# Side-chain replacements in a minibinder against a carboxymuconolactone decarboxylase-like protein

The target is a bacterial carboxymuconolactone decarboxylase-like domain-containing protein.

Target sequence: MSYDIDEEKMAAGAAIVEKLGLLSKANPSLGDDLRAHTLQALFGTIWTRDGLELQQRSLITLTTLIALNREHELVLHFRGARNLGIDRATIEEVILHVAHYAGWPVAITASGVLDTVWKEMDEEMTQ

Starting binder sequence: SYSEYFKNPESVTAEQFAEVYEENPHLAYAVAYFAGLGDIKELKRKSKNMTPEEFAEFVRRLRR

The predicted pose of the binder on its target:
């Protein structure tokens, strides 16, 4: 691994990932450097800054992923948004808003992914 | 310092994981995430109800 490990940032990043409910979703195909940047830089340094609340950061992340048509990452971050307490109606407002800036096809795709994720999480809660 | 656990994640033993968990649970979650151990919720639950030795054996079983 060519990057220095910052244990404090690694721990802070894991705490954020835990709040998103994504600790069990580690990508086994990532190299160690990308994995380190994911935990200590993205989650441990950026997501921990005081300038935005976690829910606000989640909505910004969703907006970006919708506009770029990143379905796999949307599955993860729709789950994360729900785990942070963001309700479906708020996410539907985001999708509608993005449709007018990034185009309708990406918004239609996001709506389908949202429906699938919400149904899956609802089923997990009854089992 | 537990930085070596991130440099060689496949070599982290259950005893090493249990040691870091006792000192800093979130750092242990980071190590588990890095090593692909999977069931972090179960690890967290089991660690509260086990001696360090019992926990080390439990983690060894997960890595098999």

Nothing here is measured: every structure and every effect on binding is a model's prediction.

## H26A

Binder H26, in helix 3, rests against target A11 and A15 and hydrogen-bonds to E18. Is the binder predicted to be worse after H26A than the starting design?

Prediction: Yes, it binds worse, and no reliable bound structure emerges. Alanine probably gives up both the ring's packing and its hydrogen bond.

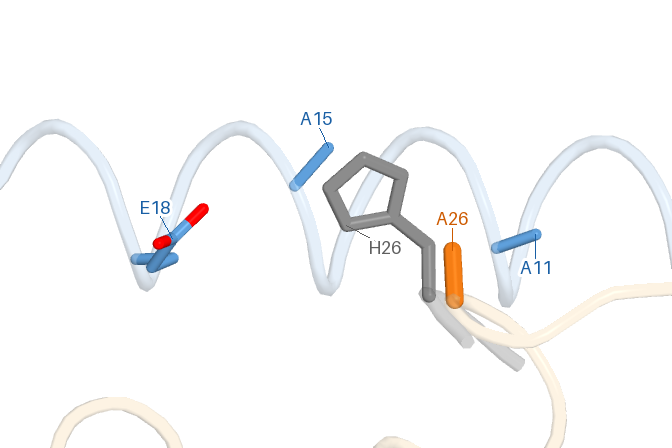
H26A beside target A11, A15 and E18, with the old side chain gray, the new one orange and target residues blue. Here and below, any dashes link polar atoms that lie close in one sampled model; some don't hold up in repeat predictions, and the text doesn't count them.

## Y2M

Binder Y2, in helix 1, makes a backbone hydrogen bond to target E7. Is the Y2M variant expected to bind worse than the running best, still the starting design?

Prediction: Yes, it is worse, and its placement on the target is uncertain. Methionine has the same backbone, so that contact does not explain the loss.

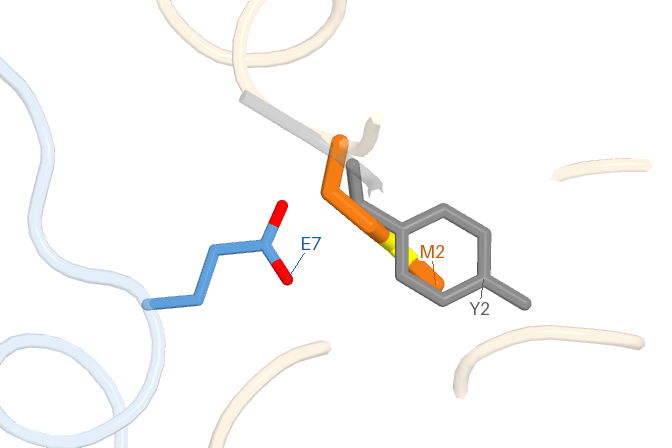
Y2M beside target E7.

## K44G

Binder K44, in helix 4, forms a salt bridge with target E18. Could K44G boost the predicted affinity?

Prediction: Yes, it likely boosts binding greatly, and this variant becomes the running best. G44 only grazes target E18, but binder I40 gains contact with target A14, E18 and L39. Removing the long lysine may let helix 4 settle closer, outweighing the lost salt bridge and contacts lost at binder S3 and A30.

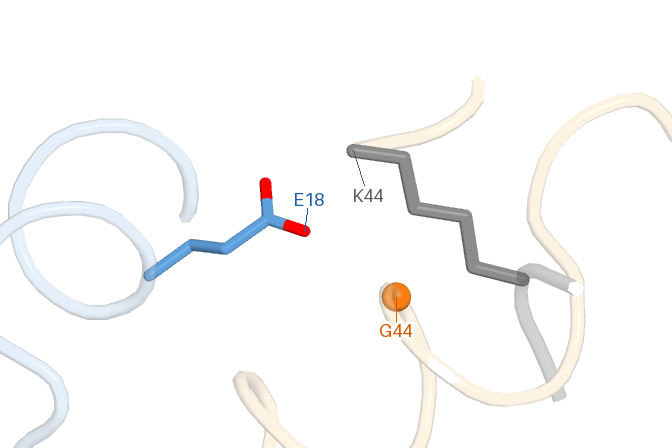
K44G beside target E18.

## R45N

Binder R45, also in helix 4, hardly reaches target E18. Does R45N do anything to modelled binding?

Prediction: Yes, it strengthens it, and joins K44G in the running best. N45 is just as peripheral, but binder Y33 and F34 gain contact with target L23 and L39 respectively, and binder D39 hydrogen-bonds to the backbone of target K25. The benefit seems indirect.

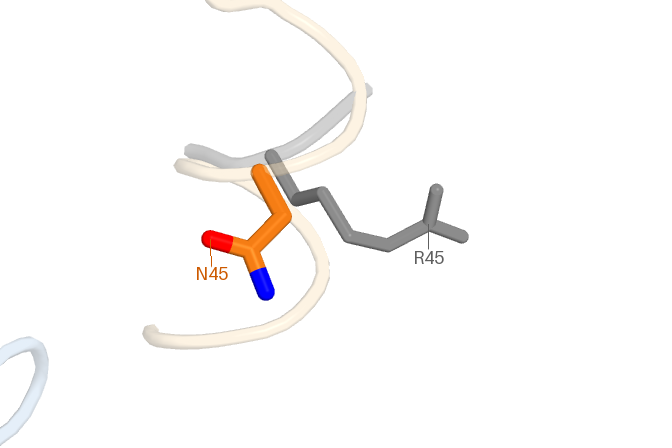
R45N, with no target residue near enough to draw.

## D39A

Binder D39, in the loop before helix 4, touches target S24 and hydrogen-bonds to the K25 backbone. Is the binder predicted to be worse after D39A than the running best?

Prediction: Yes, it binds far worse. A39 holds no lasting contact, and packing shifts elsewhere. The carboxylate probably anchors the target loop, which a methyl group cannot do.

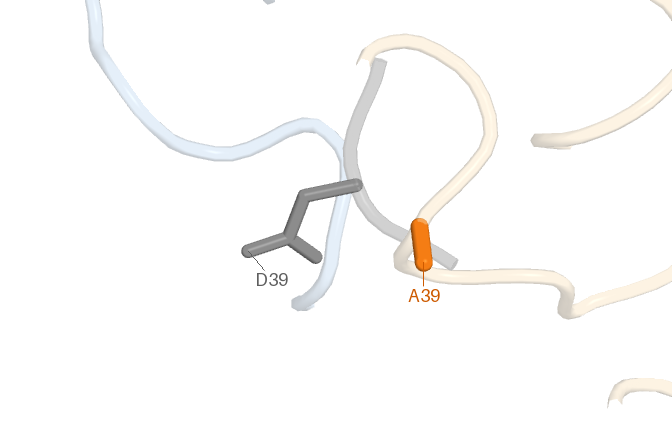
D39A, with the old binder overlaid on the new pose and no target residue near enough to draw.

## I40H

Binder I40, in helix 4, nestles against target A14, V17, E18 and L39. Is the I40H variant expected to bind worse than the running best?

Prediction: Yes, it is much worse. H40 merely brushes target S24, and binder D39 loses its hold on the target loop. A flat, polar ring appears ill suited to this mostly hydrophobic patch.

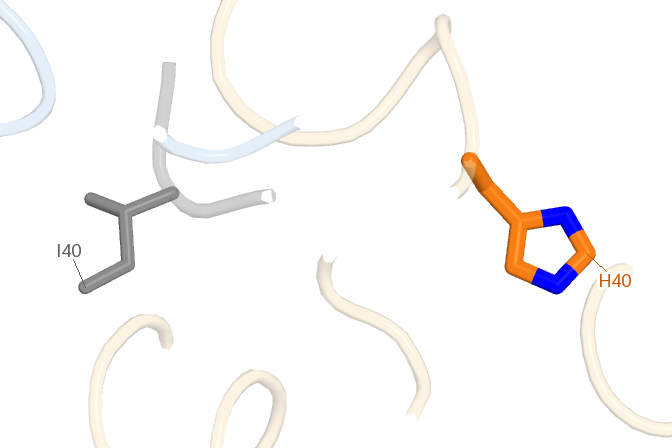
I40H, with the old binder overlaid on the new pose and no target residue within drawing range.

## F6W/D39P/N45I

Binder F6, in helix 1, lies against target I5 and M10. Binder D39 holds target S24 and K25, while binder N45 skims target E18. Could F6W/D39P/N45I boost the predicted affinity?

Prediction: No, it likely reduces binding sharply. W6 keeps the old contacts and adds a hydrogen bond to target E7, but P39 only grazes target L23 and I45 has no stable partner. Losing the aspartate is a plausible cause, given D39A, though the three effects cannot be separated.

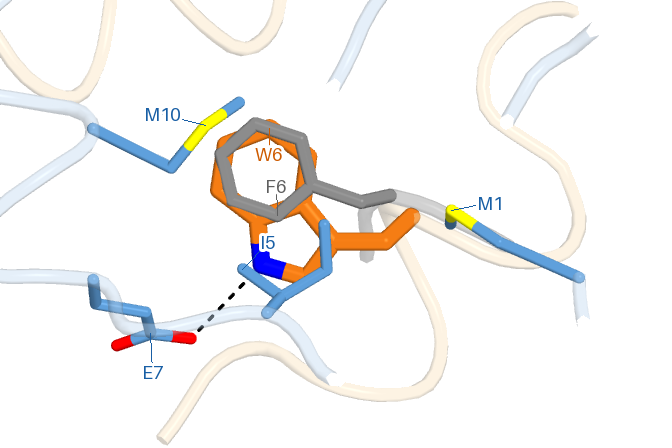
F6W beside target M1, I5, E7 and M10.

## S3L

Binder S3, in helix 1, touches target I5 and makes a backbone hydrogen bond to E7. Does S3L change modelled binding at all?

Prediction: Yes, it weakens it. L3 keeps both interactions and adds packing against target E7, while binder L27 reaches target M10. These contacts leave the decline unexplained.

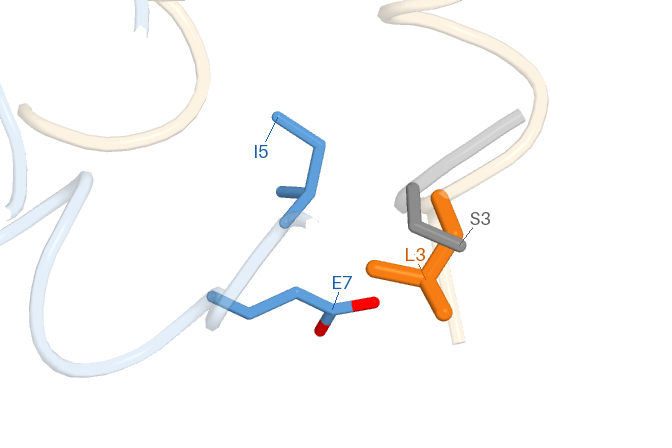
S3L beside target I5 and E7.

## Y2F/H26F/L27A

The binder's Y2 backbone and its helix 3 residue L27 both meet target E7. Binder H26 covers target A11, A14 and A15 and hydrogen-bonds to E18. Is the binder predicted to be worse after Y2F/H26F/L27A than the running best?

Prediction: Yes, it binds far worse, with no dependable bound arrangement. Phenylalanine cannot supply histidine's hydrogen bond, and alanine offers less surface than leucine, but no single replacement can be blamed.

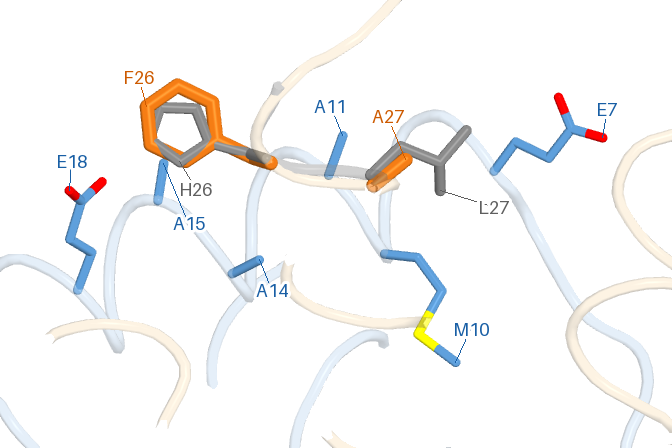
H26F and L27A overlaid on the earlier design's pose, with target E7, M10, A11, A14, A15 and E18.

## I40V

Binder I40 spans target A14, V17, E18 and L39. Is the I40V variant, one carbon smaller, expected to bind worse than the running best?

Prediction: Yes, it is worse. V40 retains target A14 and E18 but misses V17 and L39, and binder D39 releases the target loop. Valine seems too short to fill the site.

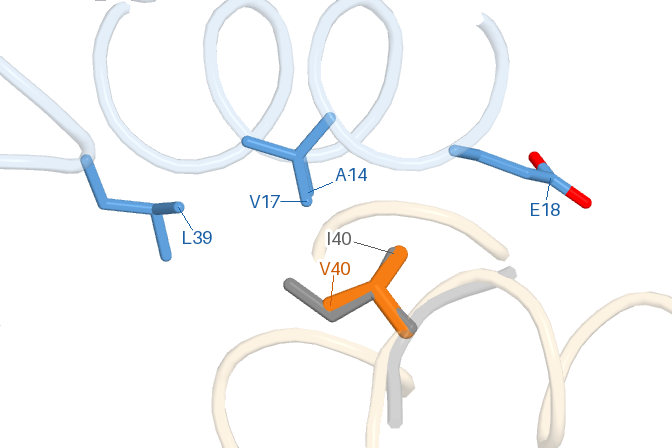
I40V beside target A14, V17, E18 and L39.

## I40A

I40A leaves a methyl group where the binder's isoleucine meets target A14, V17, E18 and L39. Could it boost the predicted affinity?

Prediction: No, it likely reduces binding greatly. A40 touches target S24 instead, and binder D39 and K41 lose contacts with the target loop. Together with valine, this suggests that the patch needs enough aliphatic bulk to seat helix 4.

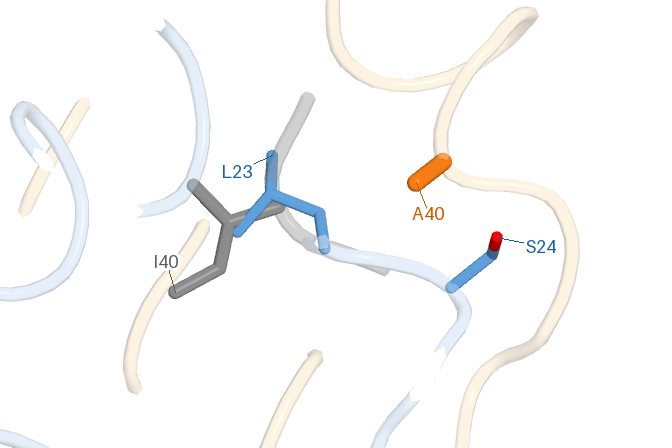
I40A, with the old binder overlaid on the new pose, beside target L23 and S24.

## Y29R/K41S/G44A

Binder Y29, in helix 3, and G44 scarcely reach target E18. Binder K41, in helix 4, lies against target E18 and G21. Does Y29R/K41S/G44A do anything to modelled binding?

Prediction: Yes, it strengthens it, and all three replacements enter the running best. R29 forms a salt bridge with target E18, which A44 also contacts. S41 hydrogen-bonds to the backbone of target V17 and L22 and touches G21 and L23. The charge pairing and the small hydroxyl's fit against the backbone may both help, but this variant isolates neither.

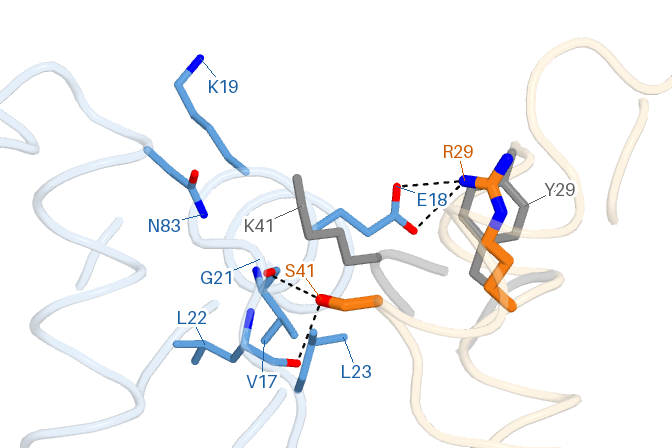
K41S and Y29R with nearby target residues, including V17, E18, G21, L22 and L23.

## H26W

Binder H26 now contacts target A11, A15 and E18, still hydrogen-bonding to the glutamate. Is the binder predicted to be worse after H26W than the running best?

Prediction: Yes, it binds worse. W26 adds contact with target A14, but target E18 loses both the hydrogen bond and its salt bridge with binder R29. A larger ring apparently cannot make up for those polar interactions.

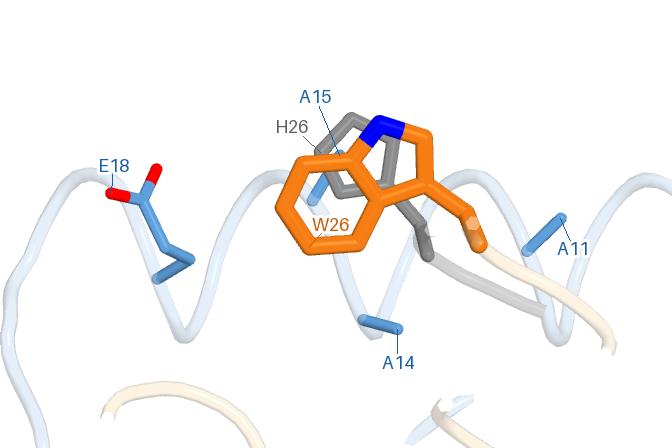
H26W beside target A11, A14, A15 and E18.

## F6Y

Binder F6 sits against target I5 and M10. Is the F6Y variant expected to bind worse than the running best?

Prediction: Yes, it is worse. Y6 keeps both partners, but binder R29 loses packing against target E18, and binder D39 loses its bond to target K25. The hydroxyl may be unwelcome among nonpolar neighbors, though the local contacts show no clear cause.

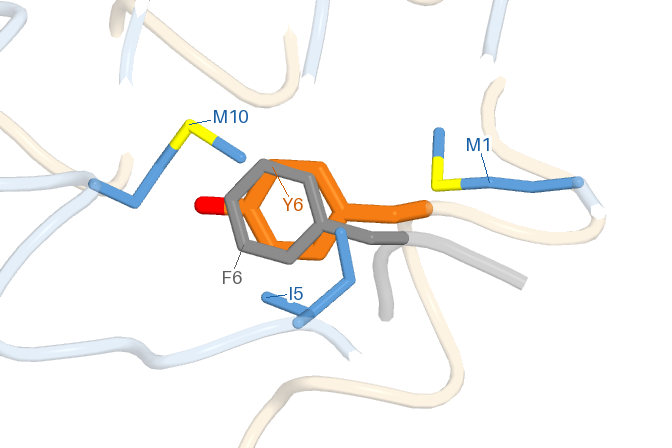
F6Y beside target M1, I5 and M10.

## D39L

Binder D39 now hydrogen-bonds to the backbone of both target S24 and K25. Could D39L boost the predicted affinity?

Prediction: No, it likely reduces binding severely. The new leucine makes only glancing contact with target L23. It resembles aspartate in shape, but its side chain accepts no hydrogen bonds, so this position probably depends on polarity more than bulk.

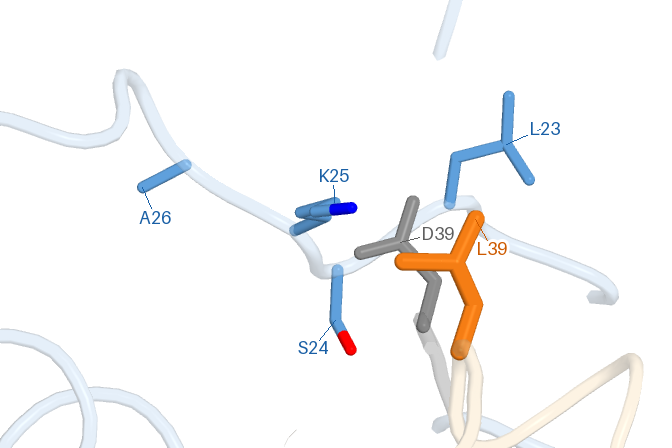
D39L beside target L23, S24, K25 and A26.

## Y2I/L27A/S41E

Binder Y2 bonds through its backbone to target E7, and binder L27 touches target E7, M10 and A11. Binder S41 bonds to the backbone of target V17 and L22. Does Y2I/L27A/S41E affect modelled binding at all?

Prediction: Yes, it weakens it greatly, and the binder cannot be placed with confidence. Glutamate may crowd serine's site and alanine may sacrifice packing, but each replacement's share is unknown.

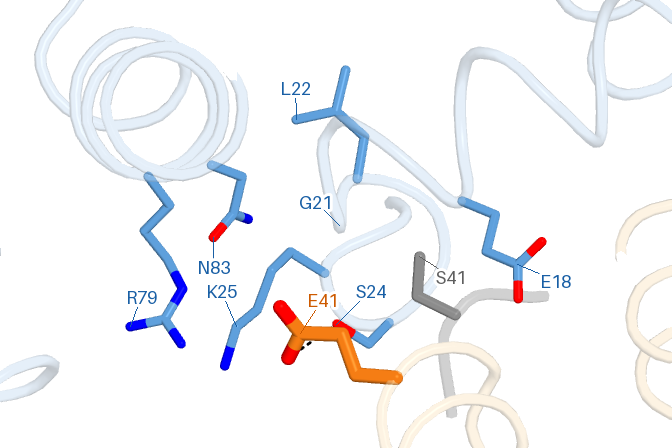
S41E with nearby target residues, including E18, G21, L22, S24 and K25.

## A44G

Binder A44 rests against target E18. Is the binder predicted to be worse after A44G than the running best?

Prediction: No, it binds about the same, and the running best keeps alanine. G44 hardly meets target E18, and binder D39 loses its bond to target K25 without evident cost. The earlier gain from Y29R/K41S/G44A therefore probably comes from Y29R, K41S or both.

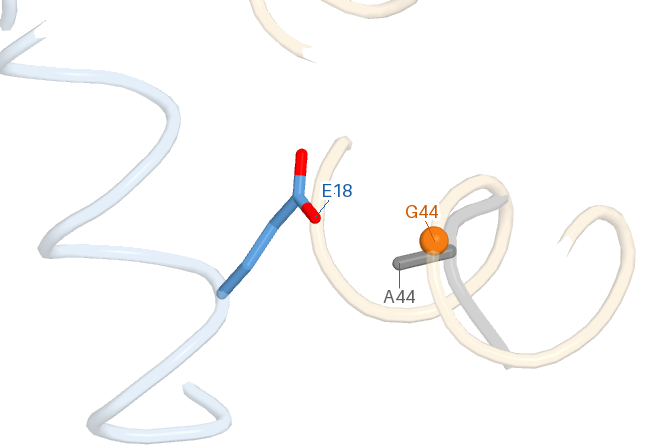
A44G beside target E18.

## What this target wants from a binder

The overall best design carries Y29R/K41S/K44A/R45N. It has a confidently modelled interface and is predicted to bind far better than the start.

Final binder sequence: SYSEYFKNPESVTAEQFAEVYEENPHLARAVAYFAGLGDISELANKSKNMTPEEFAEFVRRLRR

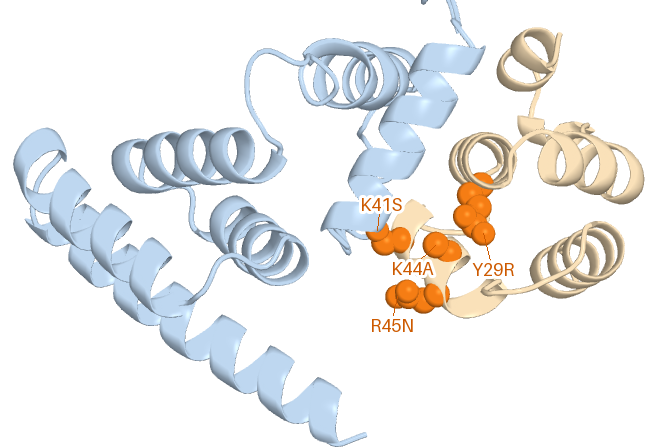
The final complex, with the target pale blue, the binder pale orange and side chains that differ from the start as orange spheres.

The predictions most strongly favor aspartate at binder position 39, bonding to the backbone of target S24 and K25, next to isoleucine at 40, covering target A14, V17, E18 and L39. They also favor glycine or alanine over lysine at binder position 44, and asparagine over arginine at 45. Histidine at 26 gives target E18 a hydrogen-bond partner. Arginine at binder position 29 and serine at 41 add polar links, though they are supported only jointly. Phenylalanine at binder position 6 suits target I5 and M10. Binder Y33 and F34 cover target R35 and L39, but no variant tests them.

The predictions disfavor nonpolar side chains at binder position 39, smaller or polar ones at 40, and the loss of histidine at 26. Methionine at 2, leucine at 3 and tyrosine at 6 also fare worse. Overall, they favor close fit and well-placed hydrogen bonds over added contact alone.